# Tuning a minibinder against a Rieske domain-containing protein

The target is a Rieske domain-containing protein from Verrucomicrobiota.

Target sequence: MMTKKLEMKMAEIFLKVADINELQEGRGIQKVVNNREIGLFCEDGQVFAIDGECPHVGGPLGEGFVEEGKVYCPLHGWPFDLKTGKCLTNSRAKVECFSTKVKDGEVFISLSE

Starting binder sequence: SKREEYYEIMLSIYRALFDRGLDRFRANKEYVERFKSLLRRIGDALYGPGYDPSGPLPPLDYEEIDELLEEFREFAESVIQ

The two are predicted to dock like this:
């Protein structure tokens, strides 16, 4: 049985997932964190993290092309807004977005499922 | 399966383009638009033009897909130089 402090901290735990040097403008990287595919992206110096599996047919969204705040799935080109996770061409499609922070050149995310 | 083989070929070309030509690609809006068009056409041929997760995948038109993938390879090479 978990303590009250541990339960509270689990909701806010940030995990290191990358060094900032692994990110480049215009293209994401795919990471596996706690058996989950995560896409990491950098645009205009801001880091984004979203579910790395495209809901269309399971393409590696974390390898997607990034332009104007959107990532495009490599398999069919569906665009997802990096801030909201919403697909811009199909209102029924969405991916989960995760909180990020960068500290001392390291990228952290919070998985709150 | 042949669909999985096509997927692997497409992704291989995609990765080569971005591993070697990302900067040139991003700097030219015409490249970006041609890329989006190719991705849609190949994706439609492999998975269909609409979103229907409960529906069957389309039958493969091998000649069409072979031509599209050759077009994509030629495009990627022209960007990479």
């Amino acid at each position: 049985m978990m303590t009250k402090k541990l339960e509270m901290k689990m909701a806010e735990i940030f995990l290191k997932v990358a060094d900032i040097n692994e990110l480049q403008e215009g293209r994401g990287i795919q990471k596996v964190v706690n058996n989950r595919e995560i896409g990491l992206f950098c645009e205009d110096g801001q880091v984004f993290a979203i579910d790395g599996e495209c809901p269309h047919v399971g393409g590696p969204l974390g390898e997607g092309f990034v332009e104007e705040g959107k990532v495009y799935c490599p398999l069919h080109g569906w665009p997802f807004d990096l801030k909201t996770g919403k697909c811009l061409t199909n209102s029924r499609a969405k991916v989960e977005c995760f909180s990020t922070k960068v500290k001392d050149g390291e990228v952290f995310i919070s998985l709150s499922e | 399966s042949k669909r999985e083989e096509y997927y692997e070929i497409m992704l291989s070309i995609y990765r080569a383009l971005f591993d070697r030509g990302l900067d040139r690609f991003r700097a030219n809006k015409e490249y970006v638009e041609r890329f989006k068009s190719l991705l849609r056409r190949i994706g439609d041929a492999l998975y269909g033009p609409g979103y229907d997760p409960s529906g069957p995948l389309p039958p493969l038109d091998y000649e069409e897909i072979d031509e599209l993938l050759e077009e994509f390879r030629e495009f990627a090479e022209s960007v990479i130089q």

All structures here are computed rather than measured, so read every effect on binding as a prediction.

## D19->Y

D19, in the binder's first helix, forms a salt bridge with target R27. True or false: D19->Y changes binding very little?

False; predicted binding deteriorates. Tyrosine cannot be placed with confidence, so its contacts are uncertain, but losing the negative charge opposite R27 is a likely cost. The starting design remains the parent, the best design so far and the base for the next change.

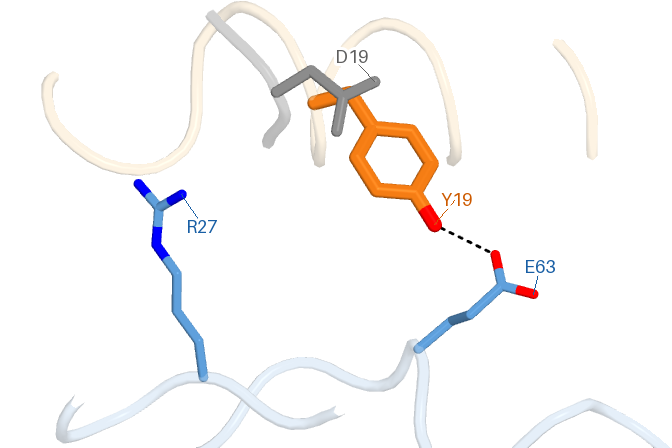
D19->Y beside target R27 and E63, with the old side chain gray, the new one orange and target residues blue. Dashes in these pictures mark polar contacts in a single prediction; only those that persist from model to model count as bonds in the text.

## Y51->F

Binder loop residue Y51 rests against target H56 and W78. What do you predict Y51->F does to complex formation?

It is predicted to leave it about the same. Phenylalanine keeps both contacts, suggesting that the hydroxyl adds little. The parent keeps Y51.

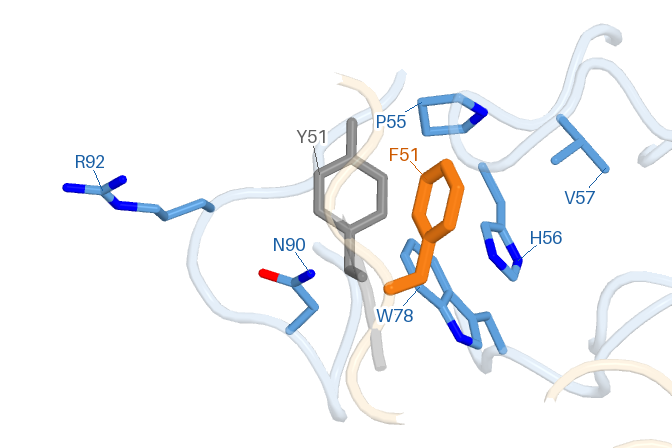
Y51->F with target P55, H56, V57, W78, N90 and R92.

## F18->M

F18, in the binder's first helix, lies against target R27 and F65. Before you order F18->M, does it hurt binding?

No, it is predicted to help, and this variant becomes the parent. Methionine keeps the contact with R27 but not with F65. Elsewhere, binder Y14 gains packing against target E63, binder K36 hydrogen-bonds to target Y72, and binder Y51 reaches target N90. A flexible chain may let the interface settle better than a rigid ring does.

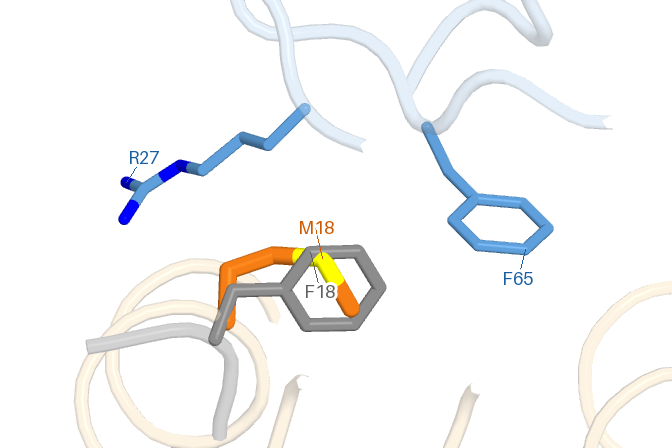
F18->M with target R27 and F65.

## Y14->L

Y14, in the same binder helix, hydrogen-bonds to the backbone of target E63 and F65 and touches target E63 and P74. Does Y14->L do anything to binding at all?

Yes, it greatly weakens predicted binding, so Y14 stays. Leucine retains only the P74 contact, and several other contacts shift. Its side chain cannot form hydrogen bonds, which probably explains much of the loss.

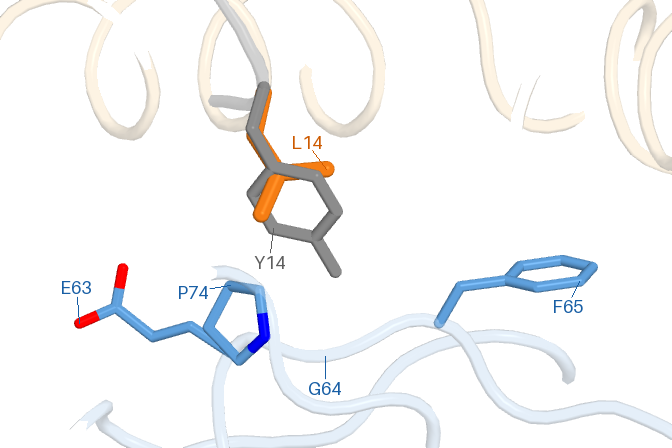
Y14->L with target E63, G64, F65 and P74.

## M18->I

The parent's M18 leans on target R27. Would M18->I hurt how the binder sticks?

Yes, it is predicted to hurt, and M18 stays. Isoleucine still touches R27, and binder L22 now does too, so the contacts do not explain the drop. Perhaps an unbranched chain fits here better than either a branched one or a ring.

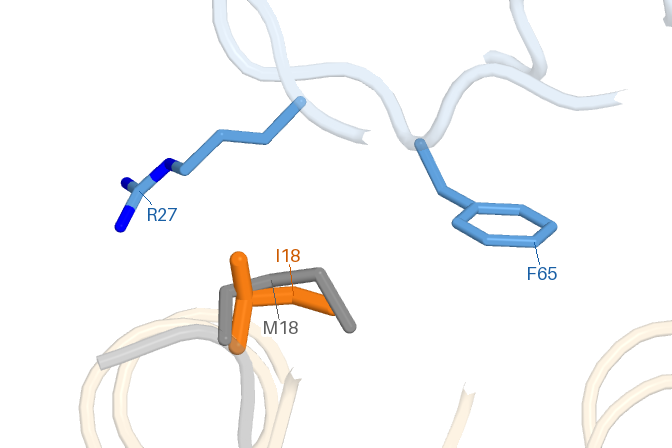
M18->I with target R27 and F65.

## F25->L

F25, in the binder's first helix, meets target F65. Would you expect F25->L to destabilise the complex?

No, the complex is predicted to be much more stable, and L25 joins M18 in the parent. Leucine still meets F65, while binder L22 gains a contact with target R27 and binder L39 loses one with target P74. The smaller side chain plausibly seats the helix more comfortably against F65.

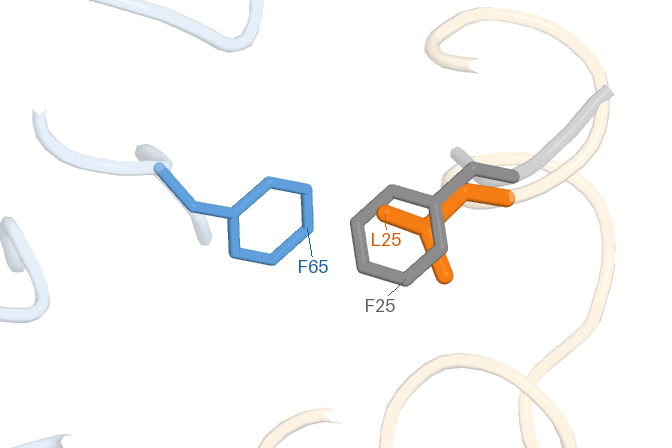
F25->L with target F65.

## K36->F

K36, in the binder's second helix, forms a salt bridge with target E67 and both touches and hydrogen-bonds to target Y72. True or false: K36->F makes little difference to binding?

False; computed binding worsens, and K36 stays. Phenylalanine lies against target F65 and Y72, but that packing apparently cannot repay the loss of two polar interactions.

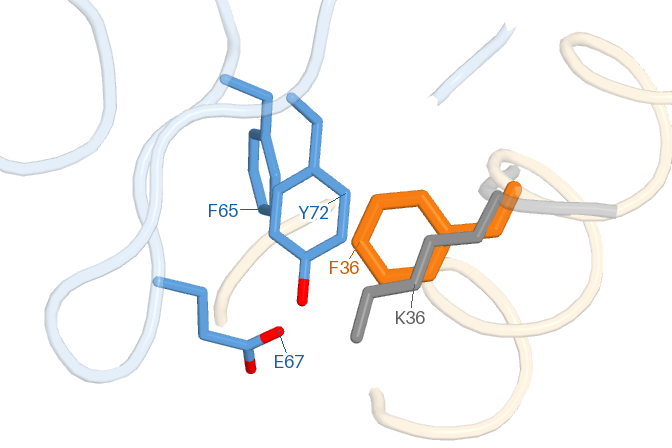
K36->F with target F65, E67 and Y72.

## L25->A

The parent's L25 sits against F65, on a target strand. How should L25->A affect complex formation?

It is predicted to be strongly disfavoured, so L25 stays. Alanine makes no lasting target contact, and binder L22 and Y51 lose touch with target Q24 and P55, respectively. A methyl group is probably too short to cover F65.

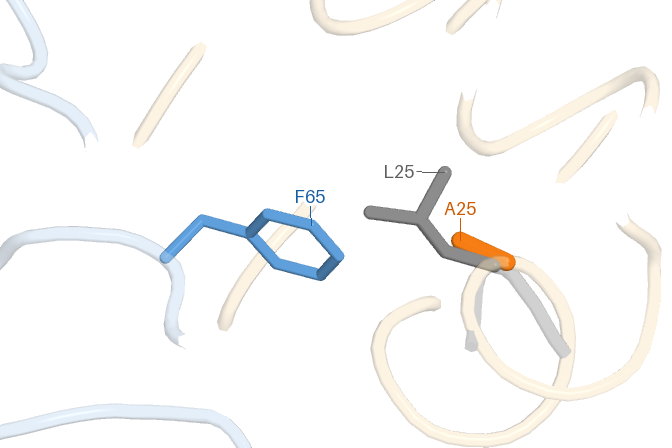
L25->A with target F65.

## L39->G

L39, in the binder's second helix, touches target G77 in this parent. Before L39->G goes on your order sheet, does it harm binding?

Yes, predicted binding suffers badly, and L39 stays. Glycine only grazes target L75, H76 and G77. Removing the side chain likely leaves a gap, and glycine's flexibility may also loosen the helix.

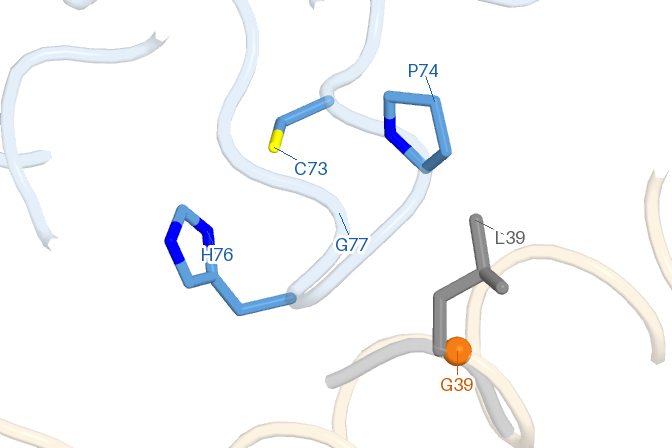
L39->G with target C73, P74, H76 and G77.

## Y51->S

Binder Y51 now touches target P55, H56, W78, N90 and R92, with a backbone hydrogen bond to R92. Does Y51->S affect binding at all?

Not really; it is predicted to be neutral, and the parent is unchanged. Serine makes just a backbone hydrogen bond with target N90. Binder P53 picks up target H56, while binder Y47 loses target H76. The ring's many contacts may be worth little, or the loop may compensate.

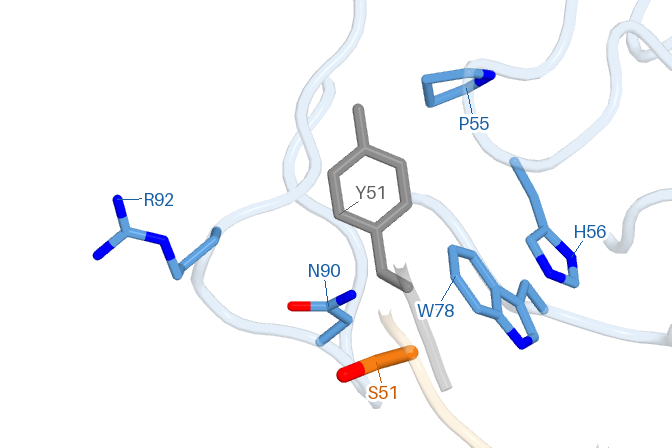
Y51->S with target P55, H56, W78, N90 and R92.

## M10->I

M10, in the binder's first helix, rests on target L75. Would M10->I loosen the binder's grip?

No real effect is predicted, so M10 stays. Isoleucine keeps the contact. Binder L11 and Y14 gain target L75 and G64, respectively, while binder Y47 and Y51 lose target H76 and P55. Either hydrophobic side chain seems adequate beside L75.

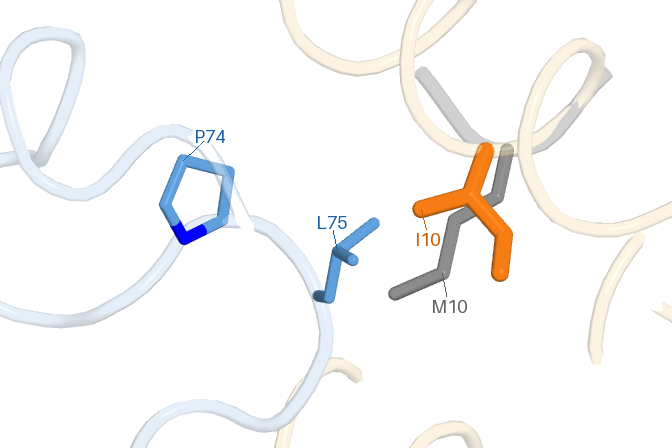
M10->I with target P74 and L75.

## L25->M

Binder L25 makes a hydrophobic contact with target F65. Would you expect L25->M to make the complex less stable?

No, modelled stability stays about the same, and the parent keeps L25. Methionine also reaches F65, though binder L11 loses target P60. The site appears to prefer a medium-sized hydrophobic chain to bulky phenylalanine or tiny alanine.

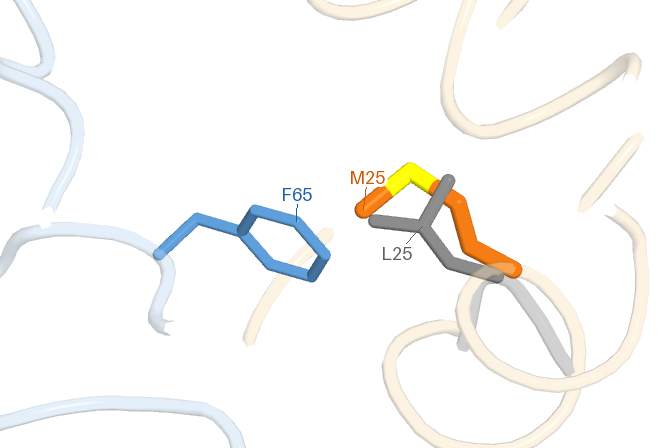
L25->M with target F65.

## R26->L

R26, in the binder's first helix, lies along target E25, G26 and F65. True or false: R26->L leaves binding much as it is?

False; predicted binding declines, and R26 stays. Leucine keeps G26 and F65 but loses E25, and binder E33 ends up near the like-charged target E67. Arginine's positive charge may suit these acidic surroundings even without a salt bridge.

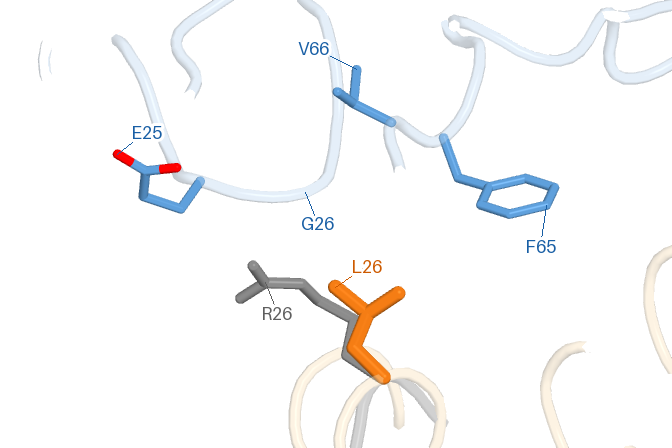
R26->L with target E25, G26, F65 and V66.

## Y51->V

The parent's Y51 spans target P55, H56, W78, N90 and R92. What is your prediction for complex formation with Y51->V?

It is computed to be essentially unaffected, and Y51 stays. Valine touches only W78 and N90, and binder Y47 loses target H76. With phenylalanine and serine also tolerated, this loop position seems to ask little of its side chain.

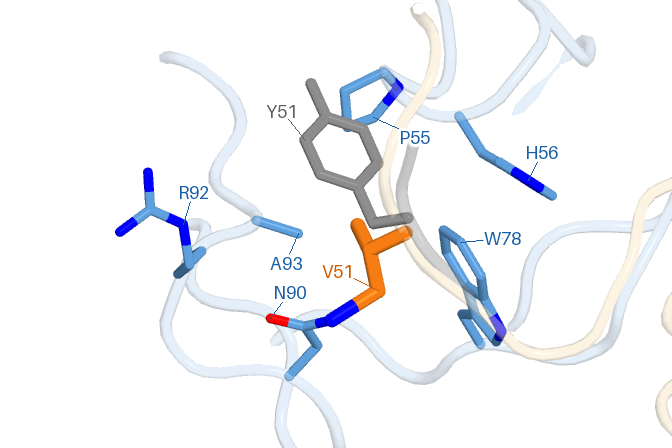
Y51->V with target P55, H56, W78, N90, R92 and A93.

## R26->E

Binder R26 touches the target's loop at E25 and G26 and its strand at F65. Does R26->E do anything to binding?

Yes, it sharply weakens predicted binding, so R26 stays. Glutamate keeps only F65. Target R27 loses its contact with binder M18 and its salt bridge with binder D19, and binder L22 leaves target Q24. Repulsion from target E25 may push this loop away, which would explain a larger penalty than uncharged leucine incurs.

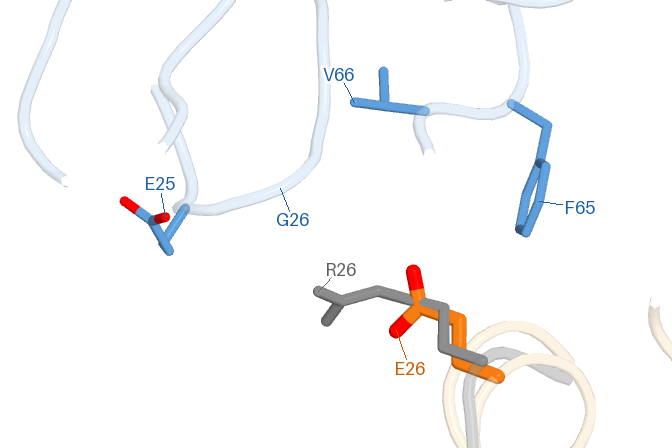
R26->E with target E25, G26, F65 and V66.

## Y7->R

Y7, early in the binder's first helix, sits against target L75. Would Y7->R hurt how the binder holds on?

No, it is predicted to help, and the change is kept. Arginine still touches L75 and adds hydrogen bonds to the backbone of target V57 and G58, while binder L11 also reaches L75. Its long stem probably preserves the packing as its tip engages backbone carbonyls.

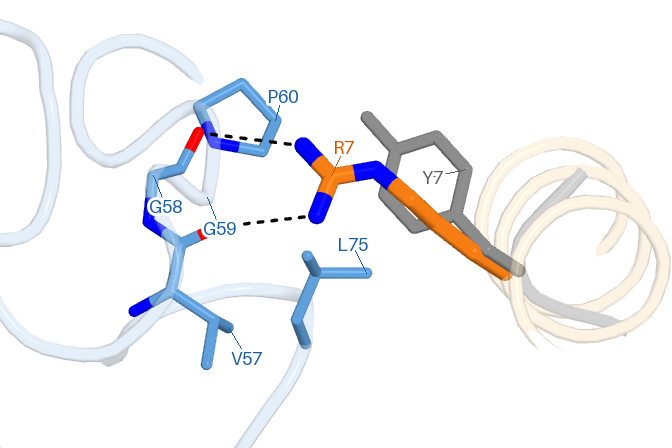
Y7->R with target V57, G58, G59, P60 and L75.

## Y7->R, F18->M and F25->L together

The best design overall carries these three changes and is predicted to bind far better than the start, with a confidently modelled interface.

Final binder sequence: SKREEYREIMLSIYRALMDRGLDRLRANKEYVERFKSLLRRIGDALYGPGYDPSGPLPPLDYEEIDELLEEFREFAESVIQ

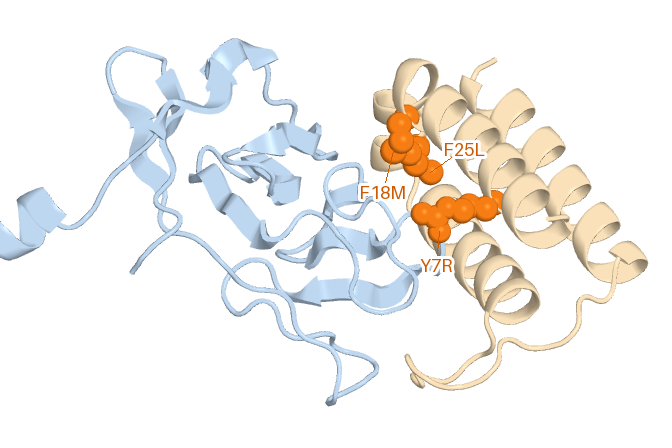
The whole final complex, with the target pale blue, the binder pale orange and the side chains that differ from the start as orange spheres.

## What this target wants from a binder

The predictions favour well-fitted hydrophobic side chains around target F65 and R27: leucine or methionine at binder position 25, and flexible methionine at 18. On the second helix they favour keeping leucine at 39, against target G77.

They also favour specific polar partners. Binder R7 and Y14 hydrogen-bond to the target's backbone, binder D19 and K36 pair with target R27 and E67, and binder R26 lies beside target E25. Binder position 10 accepts methionine or isoleucine, and 51 tolerates every replacement tried.

The predictions argue most strongly against leucine at binder position 14, alanine at 25, glutamate at 26 and glycine at 39. They also disfavour phenylalanine at 18 or 25, isoleucine at 18, and trading the charges at 19, 26 or 36 for aromatic or hydrophobic side chains.